Mutations in a minibinder against a YjgF-like protein

The binder covered two stretches near the amino terminus of its target, a YjgF-like protein from Basidiomycota. Its first strand paired with one stretch and its third strand with the other, while its two helices added side-chain contacts. All structures and binding outcomes described here came from computation, not from measurement.

Target sequence: MLRRLVLSSSRLALKRQNISLSKASHRAMSVATTHPSLSVVSTTNAPGAIGPYSQAIKVGDLLFCSGCIPVDPTNGSIPEGVEAQAKQALKNLKAVVEAGNSELGKVVKTTVFLKDMNHFAAVNAIYEEAFGSHKPARSAVEVARLPKDVLVEVECIASLK

Starting binder sequence: SMKIHASTEPKRDSDGREILSVTLEITEEDGRRFTNVNNLRLADPEFERKFLKVVREIEKILREHGVEEEDIEKVSDFLERVLAQVQ

Backbone model:
């Protein structure tokens, strides 16, 4: 309770702050690293990369986002049912797109992976709600199996301009 | 030399909610760039817990990039001072 009151007061004075360390150059045993023309994007607001991939990569004026499955990044759970899964997958995609300094209104192309094409109408309704009046180019396909046996996965390419 | 830039910025998300955006950017000597962005709702009753999780994740990222513990501590101390201002 007391911390909440102090928090409110401090929030009114809060401003942009930063720290820069330009002398922290040490010969790290860095993993084989991304080419300098690419920028790696990560965020804890979406499920972390659990394999040899990045959540997103920037190249030129484009952001390439990995497919998002409907894992809740806060607790690792997967909601039951295709509608709840579609909501979570698109929430995760939004988080990755925003971490890349873009927005859903700048998404150029999506790919929707479905376990069962009979789910298309339900997923499409949630998709439309997420993008609003914006209509990215899209492919939707049925696949034999998705990671963690989820019902839906969504990937995208977004503009950085 | 490797450059490490960490920042916090109060702003609004696309839904109009007040957030604190926590960003880590690592630029290698050859220009390779890594960016981590974490957005936290200022009104979240679990803000402190989630902020501290972000601090631990940033420490992990810095360690994976070969940053020495002394410099990792400077970044985490900065972030915890920001948390104290929010609380």
């Amino acid at each position: 309770m007391l911390r909440r009151l102090v928090l409110s007061s401090s929030r009114l004075a809060l401003k942009r702050q930063n720290i820069s360390l330009s002398k922290a150059s040490h010969r790290a045993m860095s993993v084989a690293t991304t080419h300098p023309s690419l920028s790696v994007v990560s965020t804890t607001n979406a499920p972390g990369a659990i394999g040899p991939y990045s959540q997103a990569i920037k190249v030129g004026d484009l952001l390439f986002c990995s497919g998002c499955i409907p894992v809740d990044p806060t607790n690792g759970s997967i909601p039951e049912g295709v509608e709840a899964q579609a909501k979570q997958a698109l929430k995760n995609l939004k988080a990755v797109v925003e971490a890349g300094n873009s927005e859903l209104g700048k998404v150029v192309k999506t790919t929707v992976f479905l376990k069962d094409m009979n789910h298309f109408a339900a997923v499409n309704a949630i998709y439309e709600e997420a993008f609003g009046s914006h209509k990215p180019a899209r492919s939707a396909v049925e696949v034999a199996r998705l990671p963690k046996d989820v019902l839906v996965e969504v990937e995208c390419i977004a503009s950085l301009k | 030399s490797m450059k490490i830039h960490a920042s916090t910025e109060p702003k609004r998300d696309s839904d109009g909610r007040e957030i604190l955006s926590v960003t880590l950017e690592i630029t290698e000597e050859d220009g390779r760039r890594f960016t981590n962005v974490n957005n936290l709702r200022l009104a979240d009753p679990e803000f402190e817990r989630k902020f501290l999780k972000v601090v631990r994740e940033i420490e992990k990222i810095l360690r994976e990039h070969g940053v020495e513990e002394e410099d990792i501590e400077k970044v985490s101390d900065f972030l915890e001072r920001v948390l104290a201002q929010v609380q």

Each mutant was made from, and compared with, the baseline, meaning the best design up to that point. Mutations always refer to the binder.

1. The mutation I61K replaced Ile61, a first-helix residue that only grazed target Ser42. After I61K, the binder was predicted to hold the target about as tightly as the baseline did. Lys61 also just brushed Ser42, suggesting that the position was too peripheral for the added charge to matter. The mutation was not kept.

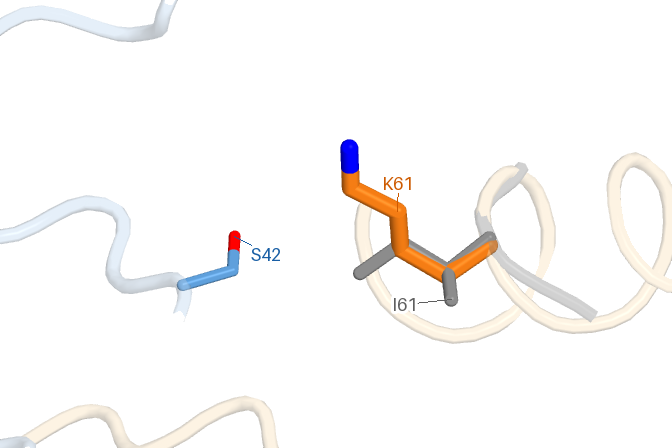
I61K is shown near target Ser42, with the old side chain gray, the new one orange and the target's residues blue. Each close-up shows one of several predicted models, with close polar atoms joined by dashes; some don't hold up in repeat predictions, and the text doesn't count them.

2. This mutant combined T8V and V37I. Thr8, in the first strand, made a backbone hydrogen bond with target Gln17. Val37, in the third, hydrogen-bonded through its backbone to target Ser42 and Thr43 and lay against target Ala99. The pair greatly weakened the predicted interaction, and no reliable model of the complex emerged. Losing the threonine hydroxyl or crowding Ala99 with an extra methyl group might have been responsible, but neither idea could be checked. Both mutations were discarded.

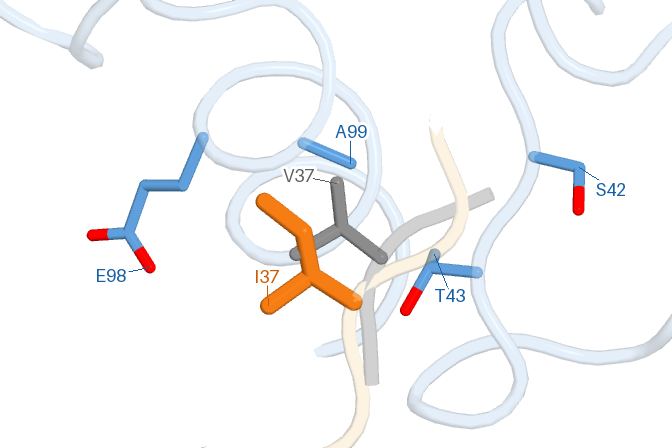
V37I is shown with target Ser42, Thr43, Glu98 and Ala99.

3. T35E altered third-strand Thr35, whose backbone paired with target Val40 and Ser42. With this mutation adopted, the target was expected to be held more tightly. Glu35 kept the backbone bonds and added a salt bridge to target Lys58. The longer, negatively charged side chain probably helped by reaching a positive charge that threonine had left unused. This mutant became the baseline.

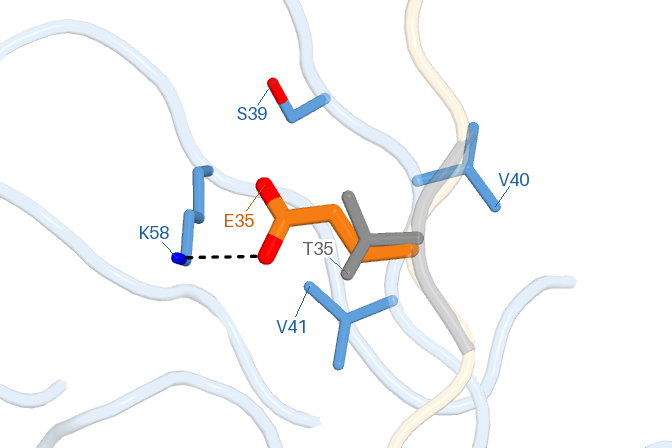
T35E is shown with target Ser39, Val40, Val41 and Lys58.

4. K3F and Q85A were made together. First-strand Lys3 had marginal contact with target Leu21 and Ser22, and second-helix Gln85 hydrogen-bonded to target Gln17. Given these mutations, predicted binding dropped. Phe3 rested against Ser22, but Ala85 had no lasting contact with the target. Hydrogen bonds from binder Ser1 to target Ser22 and from binder Arg33 to target Ser39 also disappeared. The new packing apparently did not repay the lost polar contacts, though the blame could not be divided between the mutations. Neither was kept.

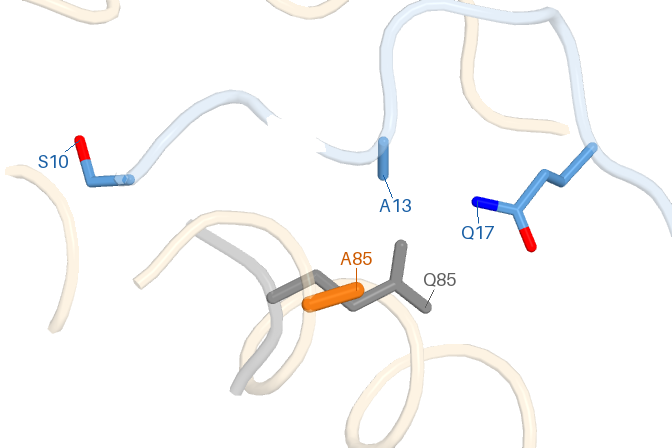
Q85A is shown with target Ser10, Ala13 and Gln17.

5. H5N and F34H changed one residue in each pairing strand. His5 packed against target Asn18 and hydrogen-bonded to target Ser20, while Phe34 lay on target Val40. After both mutations, the modelled binder held the target more tightly than the baseline did. Asn5 retained the Ser20 bond without the Asn18 packing. His34 stayed on Val40 and gained a hydrogen bond to target Ser42, and binder Asp30 came to rest on target Pro36. A ring that can both pack and hydrogen-bond plausibly suited the neighboring valine and serine, but neither mutation was tested alone. Both entered the baseline.

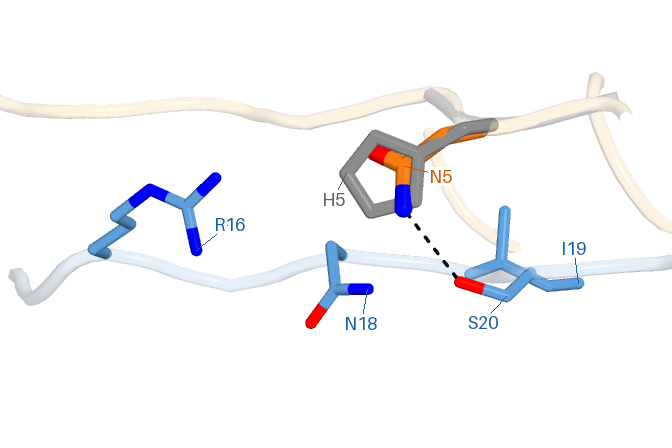
H5N is shown with target Arg16, Asn18, Ile19 and Ser20.

6. A6S added a hydroxyl to first-strand Ala6, which paired through its backbone with target Ile19. The mutation left the predicted interaction essentially unchanged. Ser6 made the same backbone bond and nothing more, as might be expected where the main chain supplies the contact. Alanine was retained.

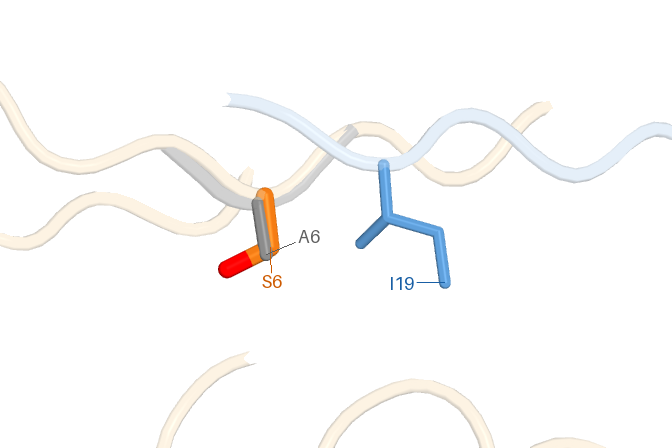
A6S is shown beside target Ile19.

7. K74I replaced second-helix Lys74, which in the baseline lightly touched target Ile19 and Leu21. With isoleucine there, the target was predicted to be held about equally tightly. Ile74 packed against Leu21, a reasonable hydrophobic match, but the contact seemingly added too little to matter. The baseline stood.

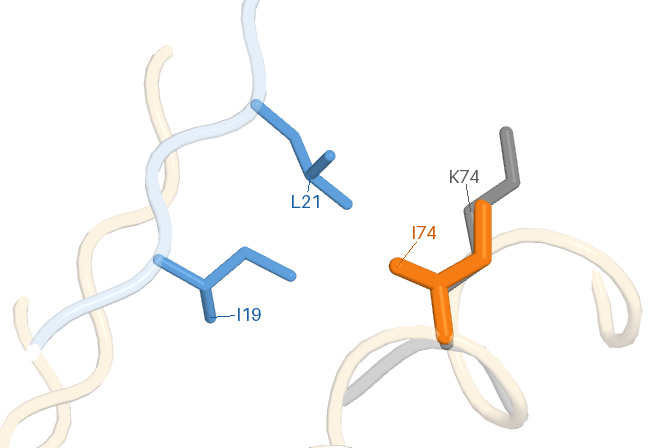
K74I is shown with target Ile19 and Leu21.

8. This mutant carried P10Y and E57D. Pro10, in the first strand, rested on target Leu14 and Lys15, and Glu57, in the first helix, on target Thr44. Computed binding fell with the two mutations. Asp57 still touched Thr44. Tyr10 packed against target Leu7 and Lys15 and made a backbone bond with Lys15, which proline's nitrogen could not have donated. However, Leu14 lost its contacts with binder positions 10, 42 and 86. Disruption of this small hydrophobic cluster was a plausible cause, although E57D may have contributed. Both were rejected.

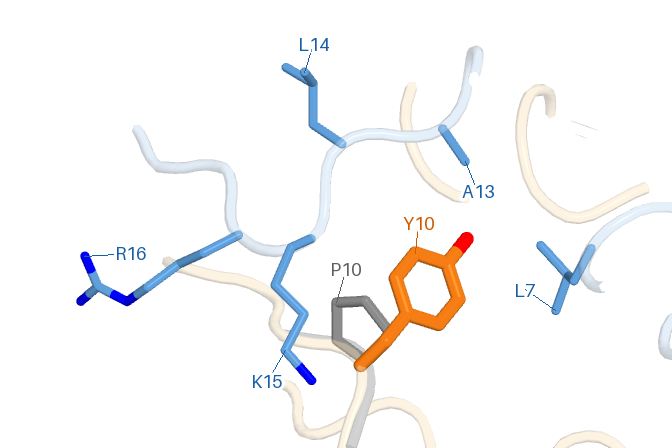
P10Y is shown with target Leu7, Ala13, Leu14, Lys15 and Arg16.

9. G31A and F78V were introduced together. Third-strand Gly31 scarcely reached target Pro36, whereas second-helix Phe78 lay across target Gln17, Asn18 and Ile19. After these mutations, the binder was predicted to hold the target far more loosely than the baseline did, and its position could not be modelled with confidence. Valine may have been too short to cover the strand, or alanine may have strained a backbone shape that needed glycine. Neither mutation was carried forward.

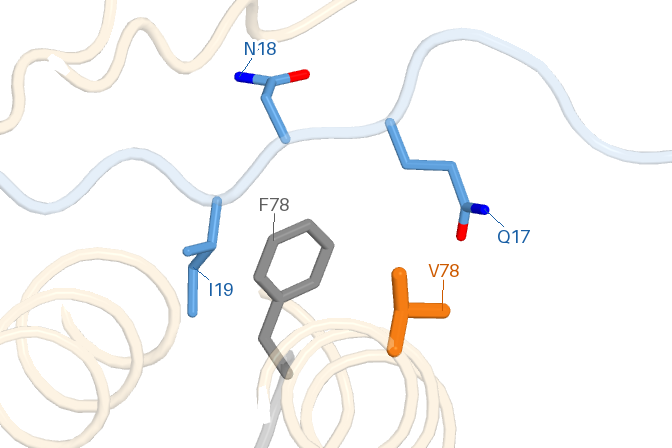
F78V is shown with target Gln17, Asn18 and Ile19, with the mutant laid onto the earlier design's pose.

10. E35T and N36L changed adjacent third-strand residues. Glu35 packed against target Lys58 and formed a salt bridge with it, while Asn36 hydrogen-bonded to both the backbone and the side chain of target Ser42. The pair severely weakened the computed interaction. Thr35 kept its backbone pairing but lost Lys58, and Leu36 lay against Ser42 and target Thr43 without either hydrogen bond. Binder Arg32 gained contacts with target Thr33 and His35, while binder Arg33 stopped packing on target Ser39. Reversing T35E presumably cost something, and leucine could not replace the polar bonds of an amide. The baseline was retained.

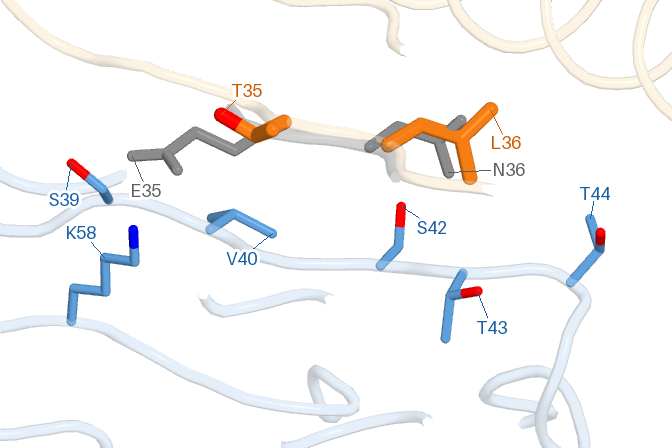
E35T and N36L are shown with target Ser39, Val40, Ser42, Thr43, Thr44 and Lys58.

11. N36T changed only Asn36, the residue with those hydrogen bonds to target Ser42. With this substitution, the target was expected to be held far more weakly. Thr36 touched Ser42 but made neither bond. A new salt bridge from binder Glu18 to target Arg11 and packing of binder Arg32 on target His35 did not compensate. This single mutation showed that position 36 mattered in its own right, probably because a short hydroxyl side chain could not reproduce the bonding of the amide. It was discarded.

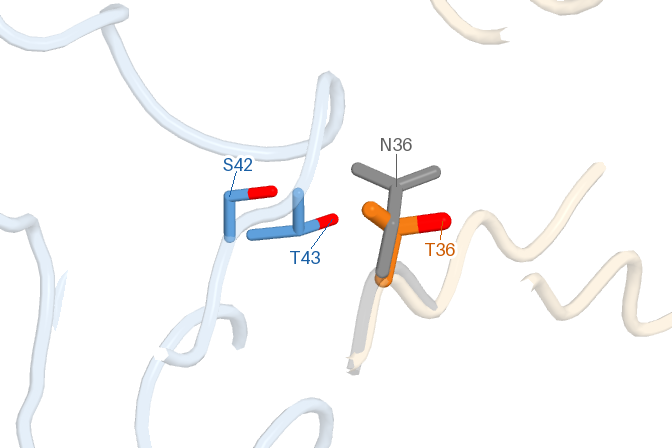
N36T is shown with target Ser42 and Thr43.

12. This mutant paired E35T with N36Q, again altering the residues that engaged target Lys58 and Ser42. Given these mutations, predicted binding dropped steeply. Thr35 kept only its backbone pairing, Gln36 touched Ser42 without hydrogen-bonding to it, and binder Arg33 lost its packing on target Ser39. Glutamine carries the same amide as asparagine, one carbon farther out, so the bonds seemed to depend on exact reach. The missing salt bridge probably added to the loss. Neither mutation was kept.

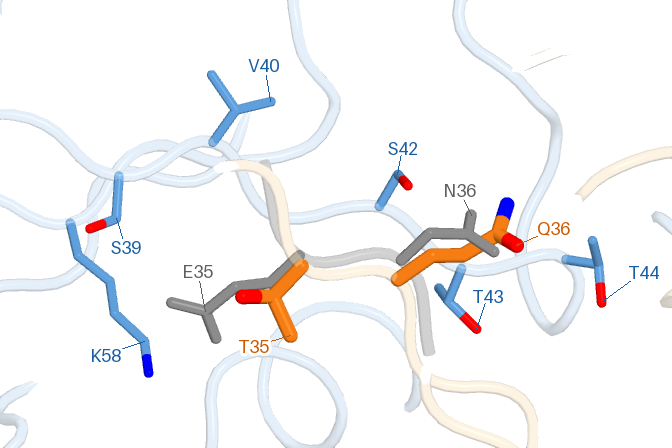
E35T and N36Q are shown with target Ser39, Val40, Ser42, Thr43, Thr44 and Lys58.

13. S7A and N39D were combined. First-strand Ser7 lay against target Asn18, and the backbone of third-strand Asn39 hydrogen-bonded to target Asn45. After both mutations, the modelled binder held the target about as tightly as the baseline did. Ala7 and Asp39 preserved these contacts, which apparently required neither the hydroxyl nor the side-chain amide. The baseline did not change.

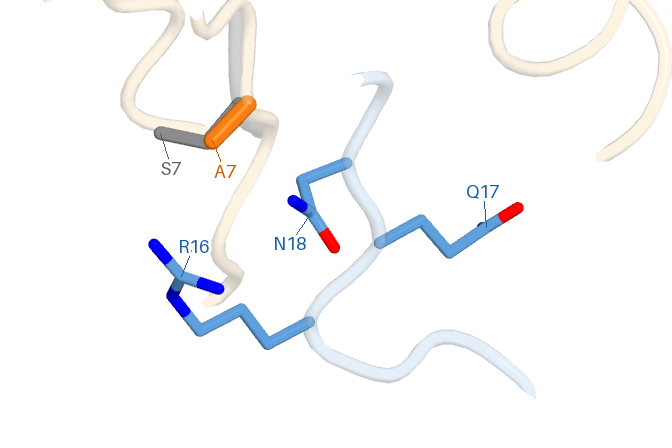
S7A is shown with target Arg16, Gln17 and Asn18.

14. F78M replaced the second-helix ring that covered target Gln17, Asn18 and Ile19. The mutation left the predicted interaction much as it was. Met78 packed against Asn18 and Ile19, and binder Val82 picked up the contact with Gln17. A long, flexible hydrophobic side chain could evidently stand in for the aromatic ring. Phenylalanine was nevertheless retained.

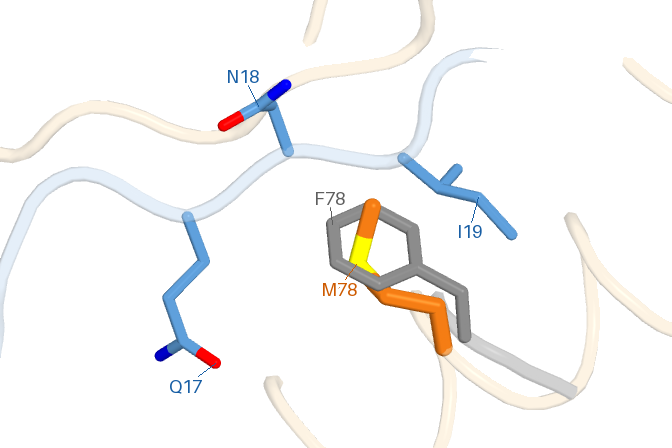
F78M is shown with target Gln17, Asn18 and Ile19.

15. This mutant carried R33I and V75G. Third-strand Arg33 packed against and hydrogen-bonded to target Ser39, and its backbone paired with target Val40. Second-helix Val75 grazed target Ile19 and Leu21. With both mutations, the target was predicted to be held much more weakly. Ile33 kept only the backbone pairing, and Gly75 just brushed Leu21. Binder Asp71 lost its packing on target Leu21 and Lys23, and binder Ser14 its hydrogen bond to target Lys94. New contacts from binder Ile4 to Leu21 and binder Glu9 to target Arg16 did not make up for this. Loss of the Ser39 contacts, loosening of the helix by glycine, or both could have been responsible. The mutations were rejected.

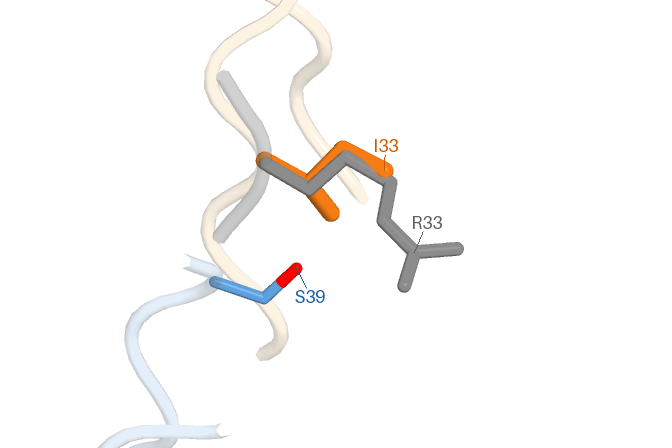
R33I is shown beside target Ser39.

The best design overall was the fifth mutant, which carried T35E, H5N and F34H. Its interface was modelled with confidence, and it was predicted to bind far better than the starting design.

Final binder sequence: SMKINASTEPKRDSDGREILSVTLEITEEDGRRHENVNNLRLADPEFERKFLKVVREIEKILREHGVEEEDIEKVSDFLERVLAQVQ

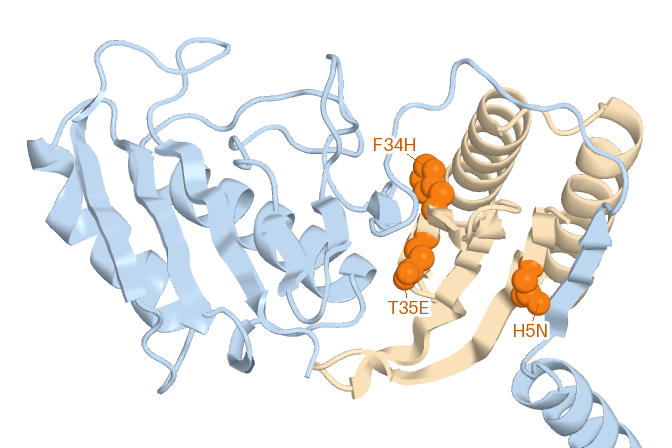
The final complex is shown with the target pale blue, the binder pale orange and the side chains that differ from the start as orange spheres.

The predictions favored a binder that paired its first strand with target Gln17 to Lys23 and its third strand with target Val40 to Asn45. On that framework, the clearest side-chain preferences were asparagine at position 36, hydrogen-bonding to target Ser42, and glutamate at 35, reaching target Lys58. Histidine at 34, against target Val40 and Ser42, was favored in combination with asparagine at 5, against target Ser20. Position 78 accepted either phenylalanine or methionine over target Asn18 and Ile19, and the changes tried at 6, 7, 39, 61 and 74 made little difference.

The predictions argued most directly against replacing Asn36, where threonine, leucine and glutamine all lost the Ser42 bonds. With less certainty, since these residues were changed only in pairs, they also favored keeping binder Thr8, Val37, Arg33, Gln85 and the Pro10 packing on target Leu14, and avoiding a short side chain at 78 or glycine within the second helix.